# Mutational analysis of a helical minibinder against RadC

The starting design was an 83-residue minibinder with two helices, modelled against the DNA repair protein RadC from Eubacteriales, or possibly one domain of it.

Target sequence: MNENFSSLPQEDRPYERCIRHGVQSLSNRDLLAVILRTGAKGRNVLELAGDLLKLVPEREGFTGIRRLSLDELSKVKGIGKVKAVQLKCLLEIARRMAREEAGEGTHFTSPSAVANYYMEDLRHEEQEVLLLLMLNQRGRLIKERYMFKGTVNASVISPREIFVEALASRAVQIILLHNHPSGDASPSPEDLNVTRRIKEAGQLLGIALTDHIIIGEHAYVSLREEHYL

Starting design: GGSDDEDELDEEYYEELKEEIEDQLEFYKAALARLRRLEADDSISDEIREIVRELIEAVREEMDELDEEMEAVERERRRARRR

Predicted complex (target, then binder):
Amino acid sequence: MNENFSSLPQEDRPYERCIRHGVQSLSNRDLLAVILRTGAKGRNVLELAGDLLKLVPEREGFTGIRRLSLDELSKVKGIGKVKAVQLKCLLEIARRMAREEAGEGTHFTSPSAVANYYMEDLRHEEQEVLLLLMLNQRGRLIKERYMFKGTVNASVISPREIFVEALASRAVQIILLHNHPSGDASPSPEDLNVTRRIKEAGQLLGIALTDHIIIGEHAYVSLREEHYL
Amino acid sequence: GGSDDEDELDEEYYEELKEEIEDQLEFYKAALARLRRLEADDSISDEIREIVRELIEAVREEMDELDEEMEAVERERRRARRR
């Protein structure tokens, strides 16, 4: 019965509060509750919103919700497929806005800066993902491209595909990132061999491979820091 | 002014699309020339030469796709002019 805002005085309802005092007056819970509109049996929408913000304990807030798959979100009582899709889309829009503000011109000062920037995107991926970063002469990000999703190994990482993309963006530096779903960031012999091949081809093409970073669950390995580059 | 300004902006839009495609084609043409010089270079290893050959083929494929895109832009431009 009490699946919406009806249990609050009208002036305290998030919608009415937004109108009177502006959107800046809303808590994260209020914002999420307005988006969700209705709760679930036994849990009003404010309670549902609060529970969602705490659902990933090591990362409370919207970024925690973002880590949940569509399937995981759909299993939350009060969140069906429609609401789960809406939440994923909302959080993807926010991610794109942040990328646009940081976008072209982002300057990475160290391997740790690169790893930390992408850690949350990559650490929980169940399949191997390869990400190509394309940089200008001053090391500023021109473009990023997810090259593969699925099993990533030496035979799948193709100099052809990497350098076609890098040439198209007119990059002069590239960085490779990939995750190990096992959580172990240690490079395989295959990782080292493909890194050597990409470095050698890049030197000839004037497109330097400046790092290859492997993302695990709690750590990363930079092949540059480990002196493989 | 009125519809003349909008027609001029439509033409400017299509010219910008064509210029972007032409710029990409010119870049790939220069890249292809460099790759062919590398392919012929006796000093590179057989492994690197094979990578260069793969890149030559990939660049040629990209240029073919851009040529097709140019034709599509021209077709779309002609349709817009008939209105």

From its first helix, the binder placed Phe27 against target Leu167 and Arg170 and paired Asp23 with Arg170, while its Arg34 hydrogen-bonded to the backbone of target Leu204 and Leu205. On the second helix, Ile48, Ile51 and Leu55 covered a largely hydrophobic target surface that included Pro159, Phe163, Ala201, Leu204 and Leu205. Binder Glu47 formed salt bridges with target Arg196 and Arg197 but lay near the like-charged Glu200, and binder Glu61 paired with target Arg160.

All structures and effects on binding described here are a prediction model's presumably reasonable estimates, and none was measured. Each variant was made from the current lead, initially the starting design, and compared with it.

## 1. Asp10 to Leu

Mutating Asp10 to Leu in the first helix was expected to enhance affinity. Neither side chain made steady contact with the target. The pose shifted, and binder Arg34 stopped packing against target Leu205. Leucine favors helices more than aspartate does and removes a charge from a very acidic stretch, so the effect may have been indirect, but the contacts did not explain it. This variant became the current lead.

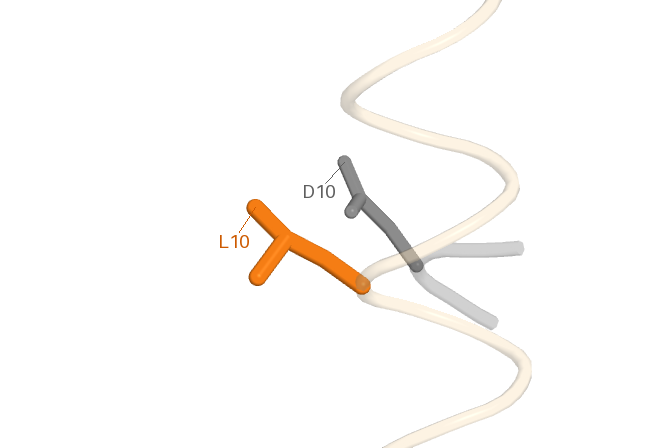
Asp10 to Leu, with the old binder overlaid on the new pose and no target residue near enough to draw; close-ups show the old side chain in gray, the new in orange and target residues in blue. Here and below, any dashes link polar atoms that lie close in one sampled model; the text goes by what most predictions agree on, which may be fewer bonds.

## 2. Leu35 to Tyr

With Leu35 changed to Tyr, the design was expected to be a much stronger binder. The leucine, on the first helix, had only grazed target Leu205. The tyrosine packed against both Leu167 and Leu205 of the target and hydrogen-bonded to the Leu205 backbone. Its longer, aromatic side chain probably suited this site because the ring could span two hydrophobic residues while the hydroxyl reached a polar backbone group.

The pose also shifted. Binder Tyr28 gained packing and a backbone hydrogen bond with target Leu167, and binder Gln24 settled against target Arg170. Binder Phe27 left target Leu167, while binder Glu47 lost both its packing on target Arg197 and its unfavorable proximity to Glu200. This wider rearrangement may have contributed to the gain. The mutation was carried forward.

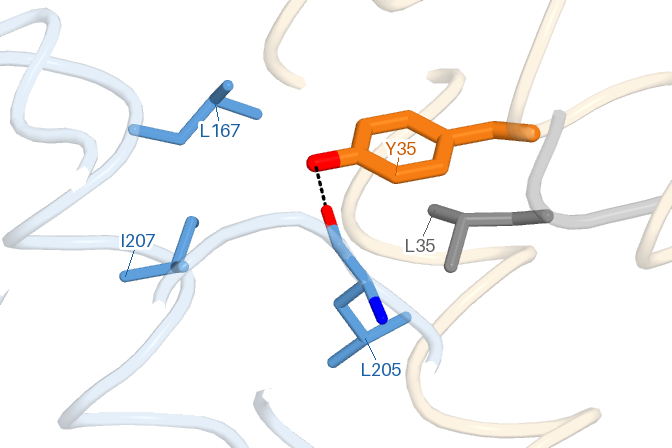
Leu35 to Tyr, shown with target Leu167, Leu205 and Ile207.

## 3. Phe27 to Met

Replacing Phe27 with Met was expected to reduce affinity sharply. Both residues packed from the first helix against Arg170, on a target loop, but the surrounding contacts suffered: binder Gln24 and Tyr28 lost their hydrogen bonds to that arginine, and Tyr28 no longer packed on it. A flat aromatic ring may hold an arginine in position for neighboring polar groups in a way that flexible methionine cannot. Phe27 was retained.

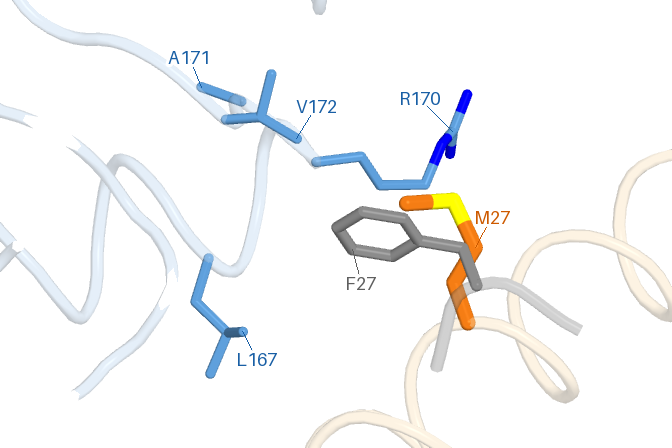
Phe27 to Met, shown with target Leu167, Arg170, Ala171 and Val172.

## 4. Val52 to Ala

The Val52 to Ala mutation was expected to leave affinity essentially unchanged. Either residue, on the second helix, made only marginal contact with target Leu205, so the smaller side chain probably gave up little. New packing of binder Arg34 on target Gly206 and binder Ile44 on target Leu204 brought no clear benefit, and the current lead was kept.

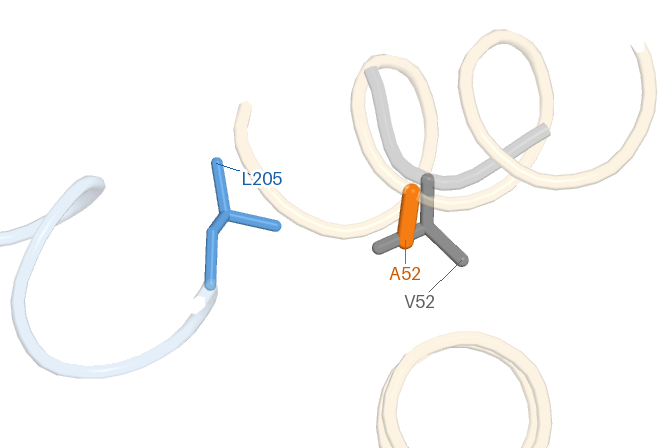
Val52 to Ala, shown with target Leu205.

## 5. Glu54 to Asp

Shortening Glu54 to Asp gave a variant expected to bind about as well as the current lead. Both acids packed from the second helix against target Arg160 and formed a salt bridge with it. The long, flexible arginine could presumably meet a carboxylate at either distance. The mutation was not adopted.

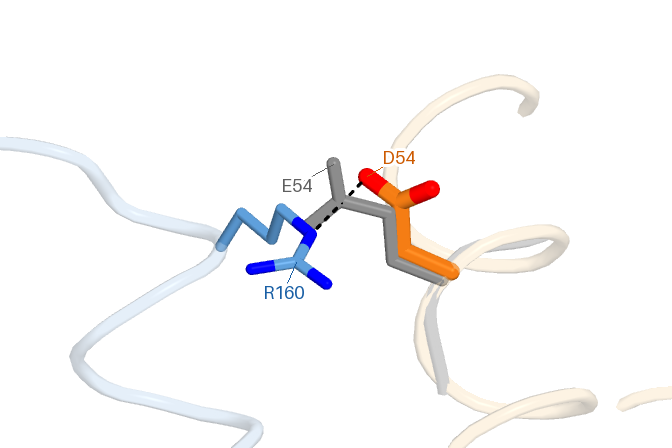
Glu54 to Asp beside target Arg160, with the old binder overlaid on the new pose.

## 6. Val59 to Ala

The Val59 to Ala variant was expected to be a stronger binder. Valine had packed from the second helix against target Leu167, whereas alanine scarcely reached it. Binder Phe27, however, regained its contact with that leucine. Trimming the branched side chain may have let the aromatic residues fit more closely around it, and alanine's greater preference for helices could also have helped. This variant became the current lead.

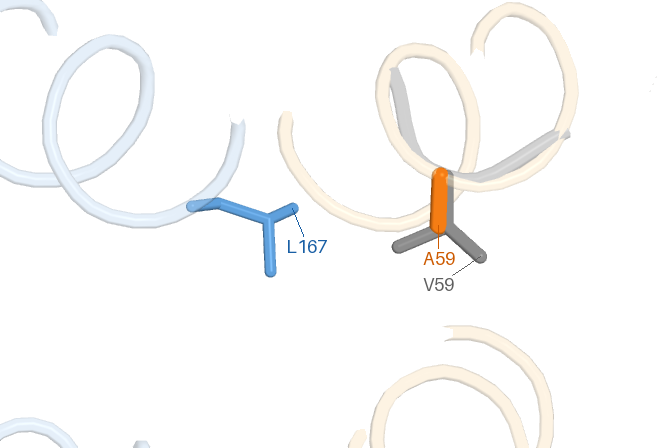
Val59 to Ala beside target Leu167, with the old binder overlaid on the new pose.

## 7. Gly2 to Glu

No appreciable change in affinity was expected from mutating Gly2 to Glu. The position lay in the binder's N-terminal loop, where neither residue had a persistent target contact, leaving the added charge without a partner. Gly2 was retained.

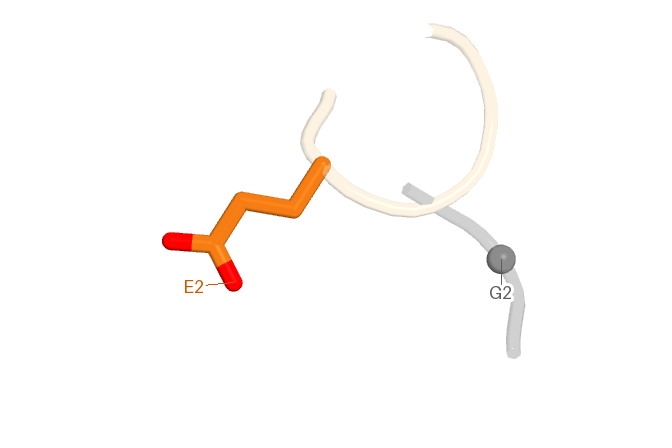
Gly2 to Glu, with the old binder overlaid on the new pose and no target residue in range.

## 8. Ile48 to Val

Exchanging Ile48 for Val was expected to preserve affinity. Although one carbon smaller, valine packed from the second helix against target Ala201 and Leu204 just as isoleucine had. Either branched hydrophobic residue appeared sufficient for this patch, and the current lead stayed in place.

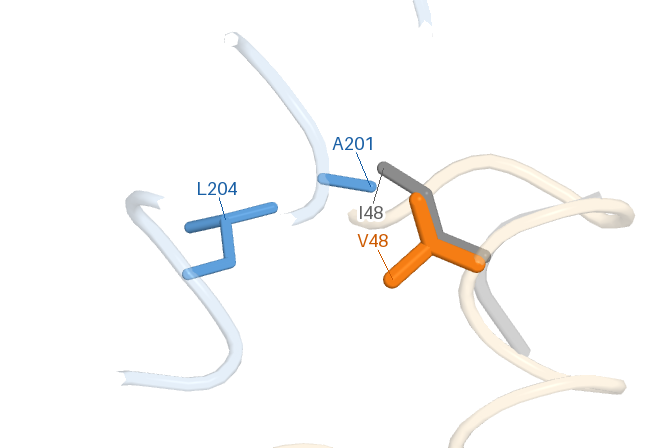
Ile48 to Val, shown with target Ala201 and Leu204.

## 9. Glu6 to Asp

The Glu6 to Asp variant was expected to be neither a stronger nor a weaker binder. The mutation conserved a negative charge near the start of the first helix, and neither residue engaged the target steadily. It was not carried forward.

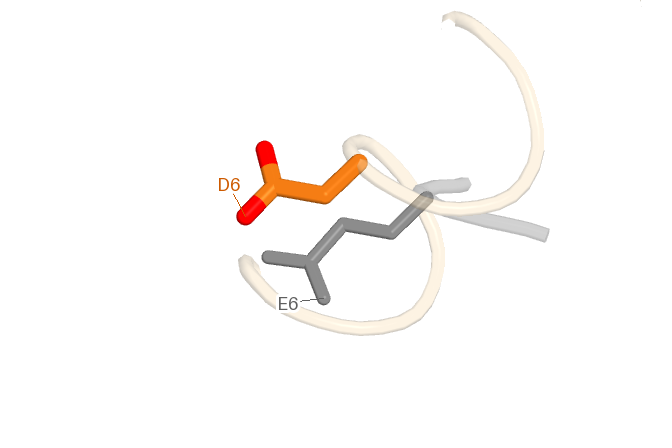
Ile-free close-up of Glu6 to Asp, with no target residue near enough to draw.

## 10. Ile51 to Tyr

Enlarging Ile51 to Tyr was expected to have little effect on affinity. Isoleucine, on the second helix, packed against target Pro159, Arg160 and Phe163. Tyrosine kept these contacts and extended to target Ala201 and Leu205. The site thus accepted an aromatic ring, but the contacts did not explain why broader coverage brought no gain. Ile51 was retained.

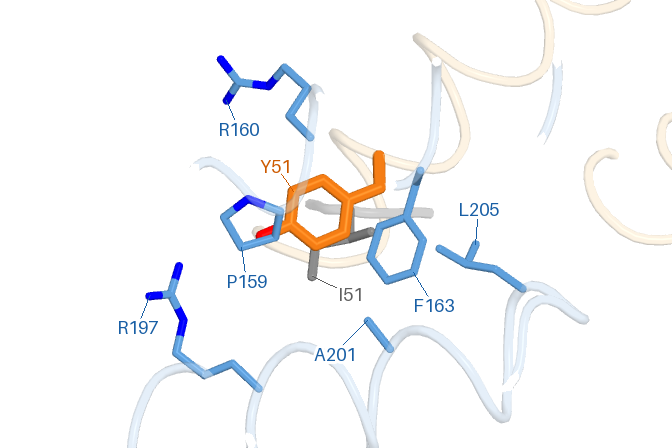
Ile51 to Tyr, shown with target Pro159, Arg160, Phe163, Arg197, Ala201 and Leu205.

## 11. Ala72 to Asp

With Ala72 mutated to Asp, the expected affinity stayed about the same. Neither residue at this position, late in the second helix, held a contact with the target. Target Arg67 was in the vicinity, but the new carboxylate formed no steady salt bridge with it. The current lead was kept.

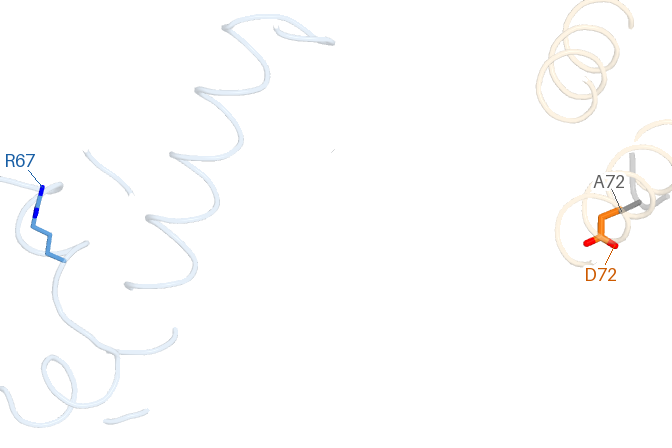
Ala72 to Asp, shown with target Arg67.

## 12. Arg34 to Leu

Substituting Leu for Arg34 was expected to yield a binder of similar strength. In the current lead, this first-helix arginine hydrogen-bonded to the backbone of target Leu204 and packed against Leu205. Leucine kept only the packing. The hydrogen bond therefore seemed dispensable, perhaps because an exposed bond of this kind competes with water. The mutation was not adopted.

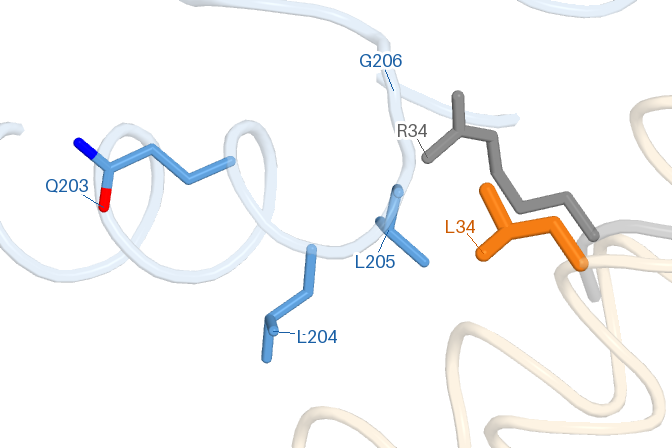
Arg34 to Leu, shown with target Gln203, Leu204, Leu205 and Gly206.

## 13. Glu69 to Asn

Mutation of Glu69 to Asn was expected neither to enhance nor to reduce affinity. The glutamate, on the second helix, had only brushed target Arg67, and asparagine made no steady contact, suggesting that the charge contributed little. Binder Leu38 also lost its packing on target Leu204 without evident cost. Glu69 was retained.

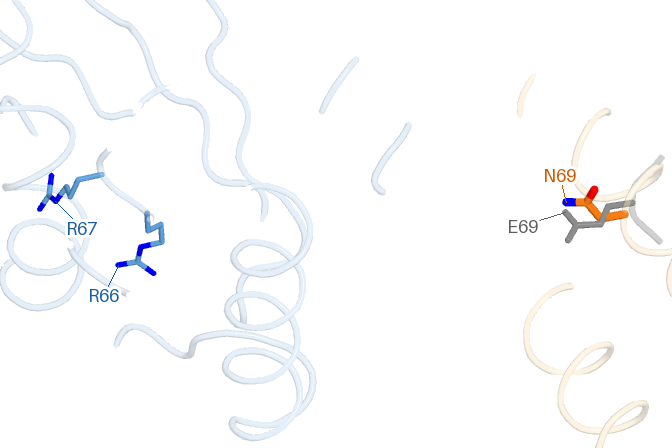
Glu69 to Asn, shown with target Arg66 and Arg67.

## 14. Arg83 to Lys

The Arg83 to Lys variant was expected to match the current lead in affinity. It exchanged one positive side chain for another at the binder's C-terminus, where neither made lasting contact with the target. It was set aside.

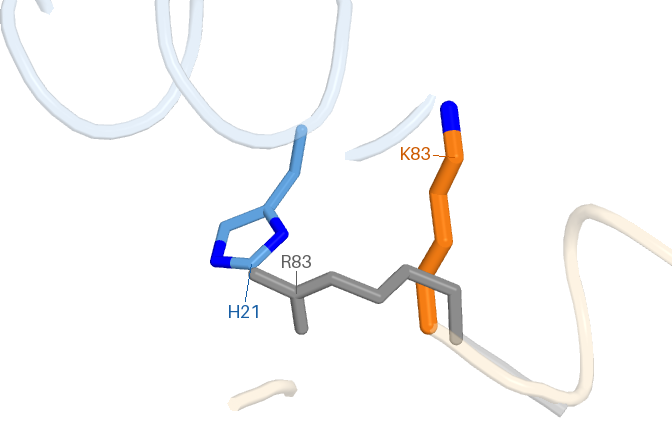
Arg83 to Lys, shown with target His21 and with the old binder overlaid on the new pose.

## 15. Glu16 to Tyr

Changing Glu16 to Tyr was expected to make little difference to affinity. The glutamate had formed a salt bridge from the first helix to target Arg95. Tyrosine lost this pairing and only skimmed target Arg96, and the pose shifted. The salt bridge may have been worth little at the edge of the interface, or the new pose may have compensated. The current lead was kept.

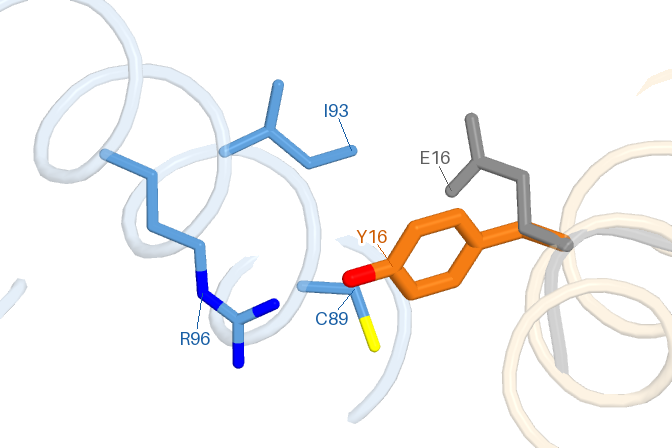
Glu16 to Tyr, shown with target Cys89, Ile93 and Arg96 and with the old binder overlaid on the new pose.

## 16. Gln24 to Asp

With Asp in place of Gln24, the design was expected to bind comparably. This first-helix position still packed against target Arg170, with a salt bridge replacing the hydrogen bond, while binder Ile51 lost contact with target Pro159. The arginine appeared to accept either a neutral or an acidic partner here, with no net advantage from the charge. Gln24 was retained.

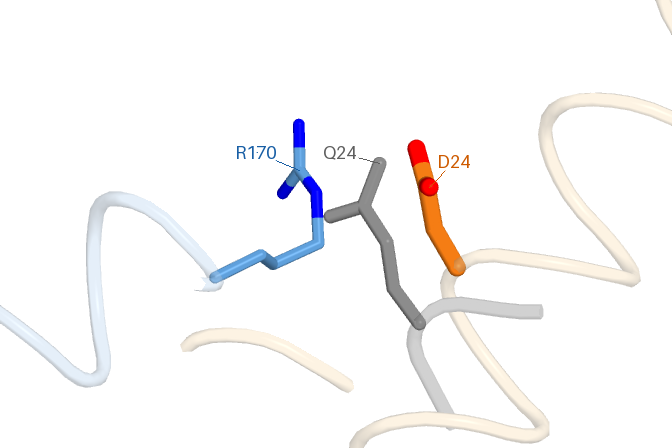
Gln24 to Asp, shown with target Arg170.

## 17. Glu69 to Trp

The Glu69 to Trp mutation was expected to leave affinity at about the same level. The pose shifted, and the glutamate's faint contact with target Arg67 was lost without the large ring finding a steady partner. Together with the asparagine variant, this suggested that the position lay outside the effective interface. The mutation was not kept.

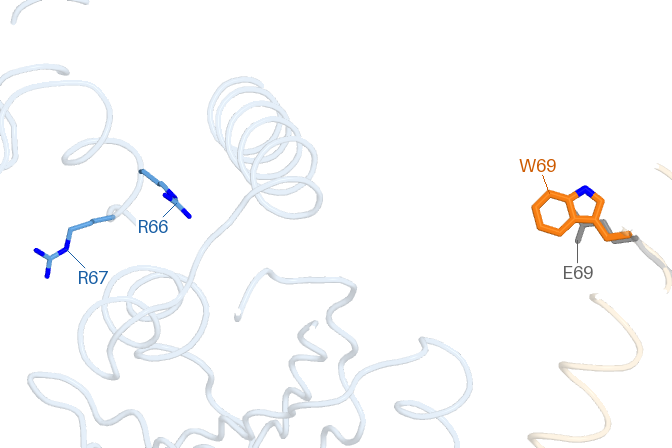
Glu69 to Trp, shown with target Arg66 and Arg67.

## 18. Arg79 to His

Replacing Arg79 with His was expected to have no clear effect on affinity. Near the end of the second helix, arginine had made no stable target contact, and histidine came only into slight contact with target Ser69 and Asp71. Binder Leu17 gained packing on target Arg95, as did binder Glu65 on target Arg59, but these peripheral additions apparently counted for little. The current lead was kept.

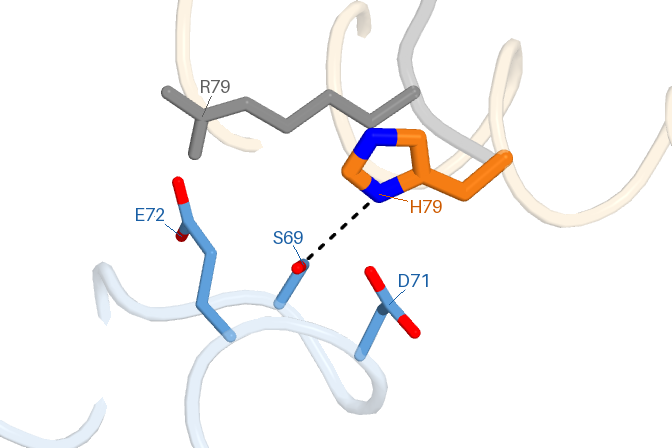
Arg79 to His, shown with target Ser69, Asp71 and Glu72.

## The final design

The best design combined Asp10 to Leu, Leu35 to Tyr and Val59 to Ala. It was expected to be a much stronger binder than the starting design, and its interface was predicted with confidence.

Final design: GGSDDEDELLEEYYEELKEEIEDQLEFYKAALARYRRLEADDSISDEIREIVRELIEAAREEMDELDEEMEAVERERRRARRR

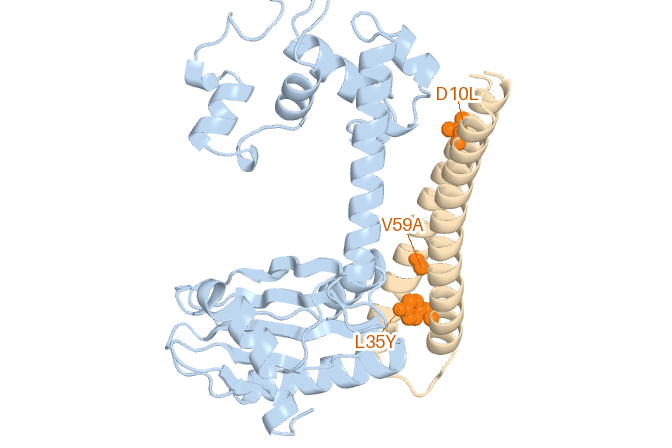
The whole final complex, with the target in pale blue, the binder in pale orange and side chains that differ from the starting design as orange spheres.

## What the predictions favored against RadC

The predictions favored aromatic side chains around target Leu167, Arg170 and Leu205. Binder Tyr35 bridged the two leucines and hydrogen-bonded to the Leu205 backbone. Binder Phe27 and Tyr28 packed on target Leu167 and Arg170, with Tyr28 also bonding to Arg170 and to the backbone of Leu167 and Ala168, although Tyr28 itself was never varied. Nearby, alanine was preferred to valine at binder position 59.

The rest of the target's hydrophobic surface, from Pro159, Phe163 and Val164 to Ala201, Leu204 and Leu205, was covered by binder Leu38, Ile48, Ile51 and Leu55. The requirement there looked looser, since valine was tolerated at position 48 and tyrosine at 51.

Polar and acidic binder residues met the surrounding target arginines: Gln24 at Arg170, Glu54 at Arg160, Glu47 at Arg197, Glu16 and Glu20 at Arg95, and Glu65 at Arg59. Those tested, at positions 16, 24 and 54, could be exchanged with little predicted effect.

The change most clearly to avoid was replacing the ring at binder position 27 with flexible methionine. Mutations away from the interface were generally neutral, apart from leucine at position 10, which was favored for reasons the contacts did not reveal. Additional contacts alone did not ensure higher predicted affinity; the models responded most to how the binder fitted around target Leu167, Arg170 and Leu205.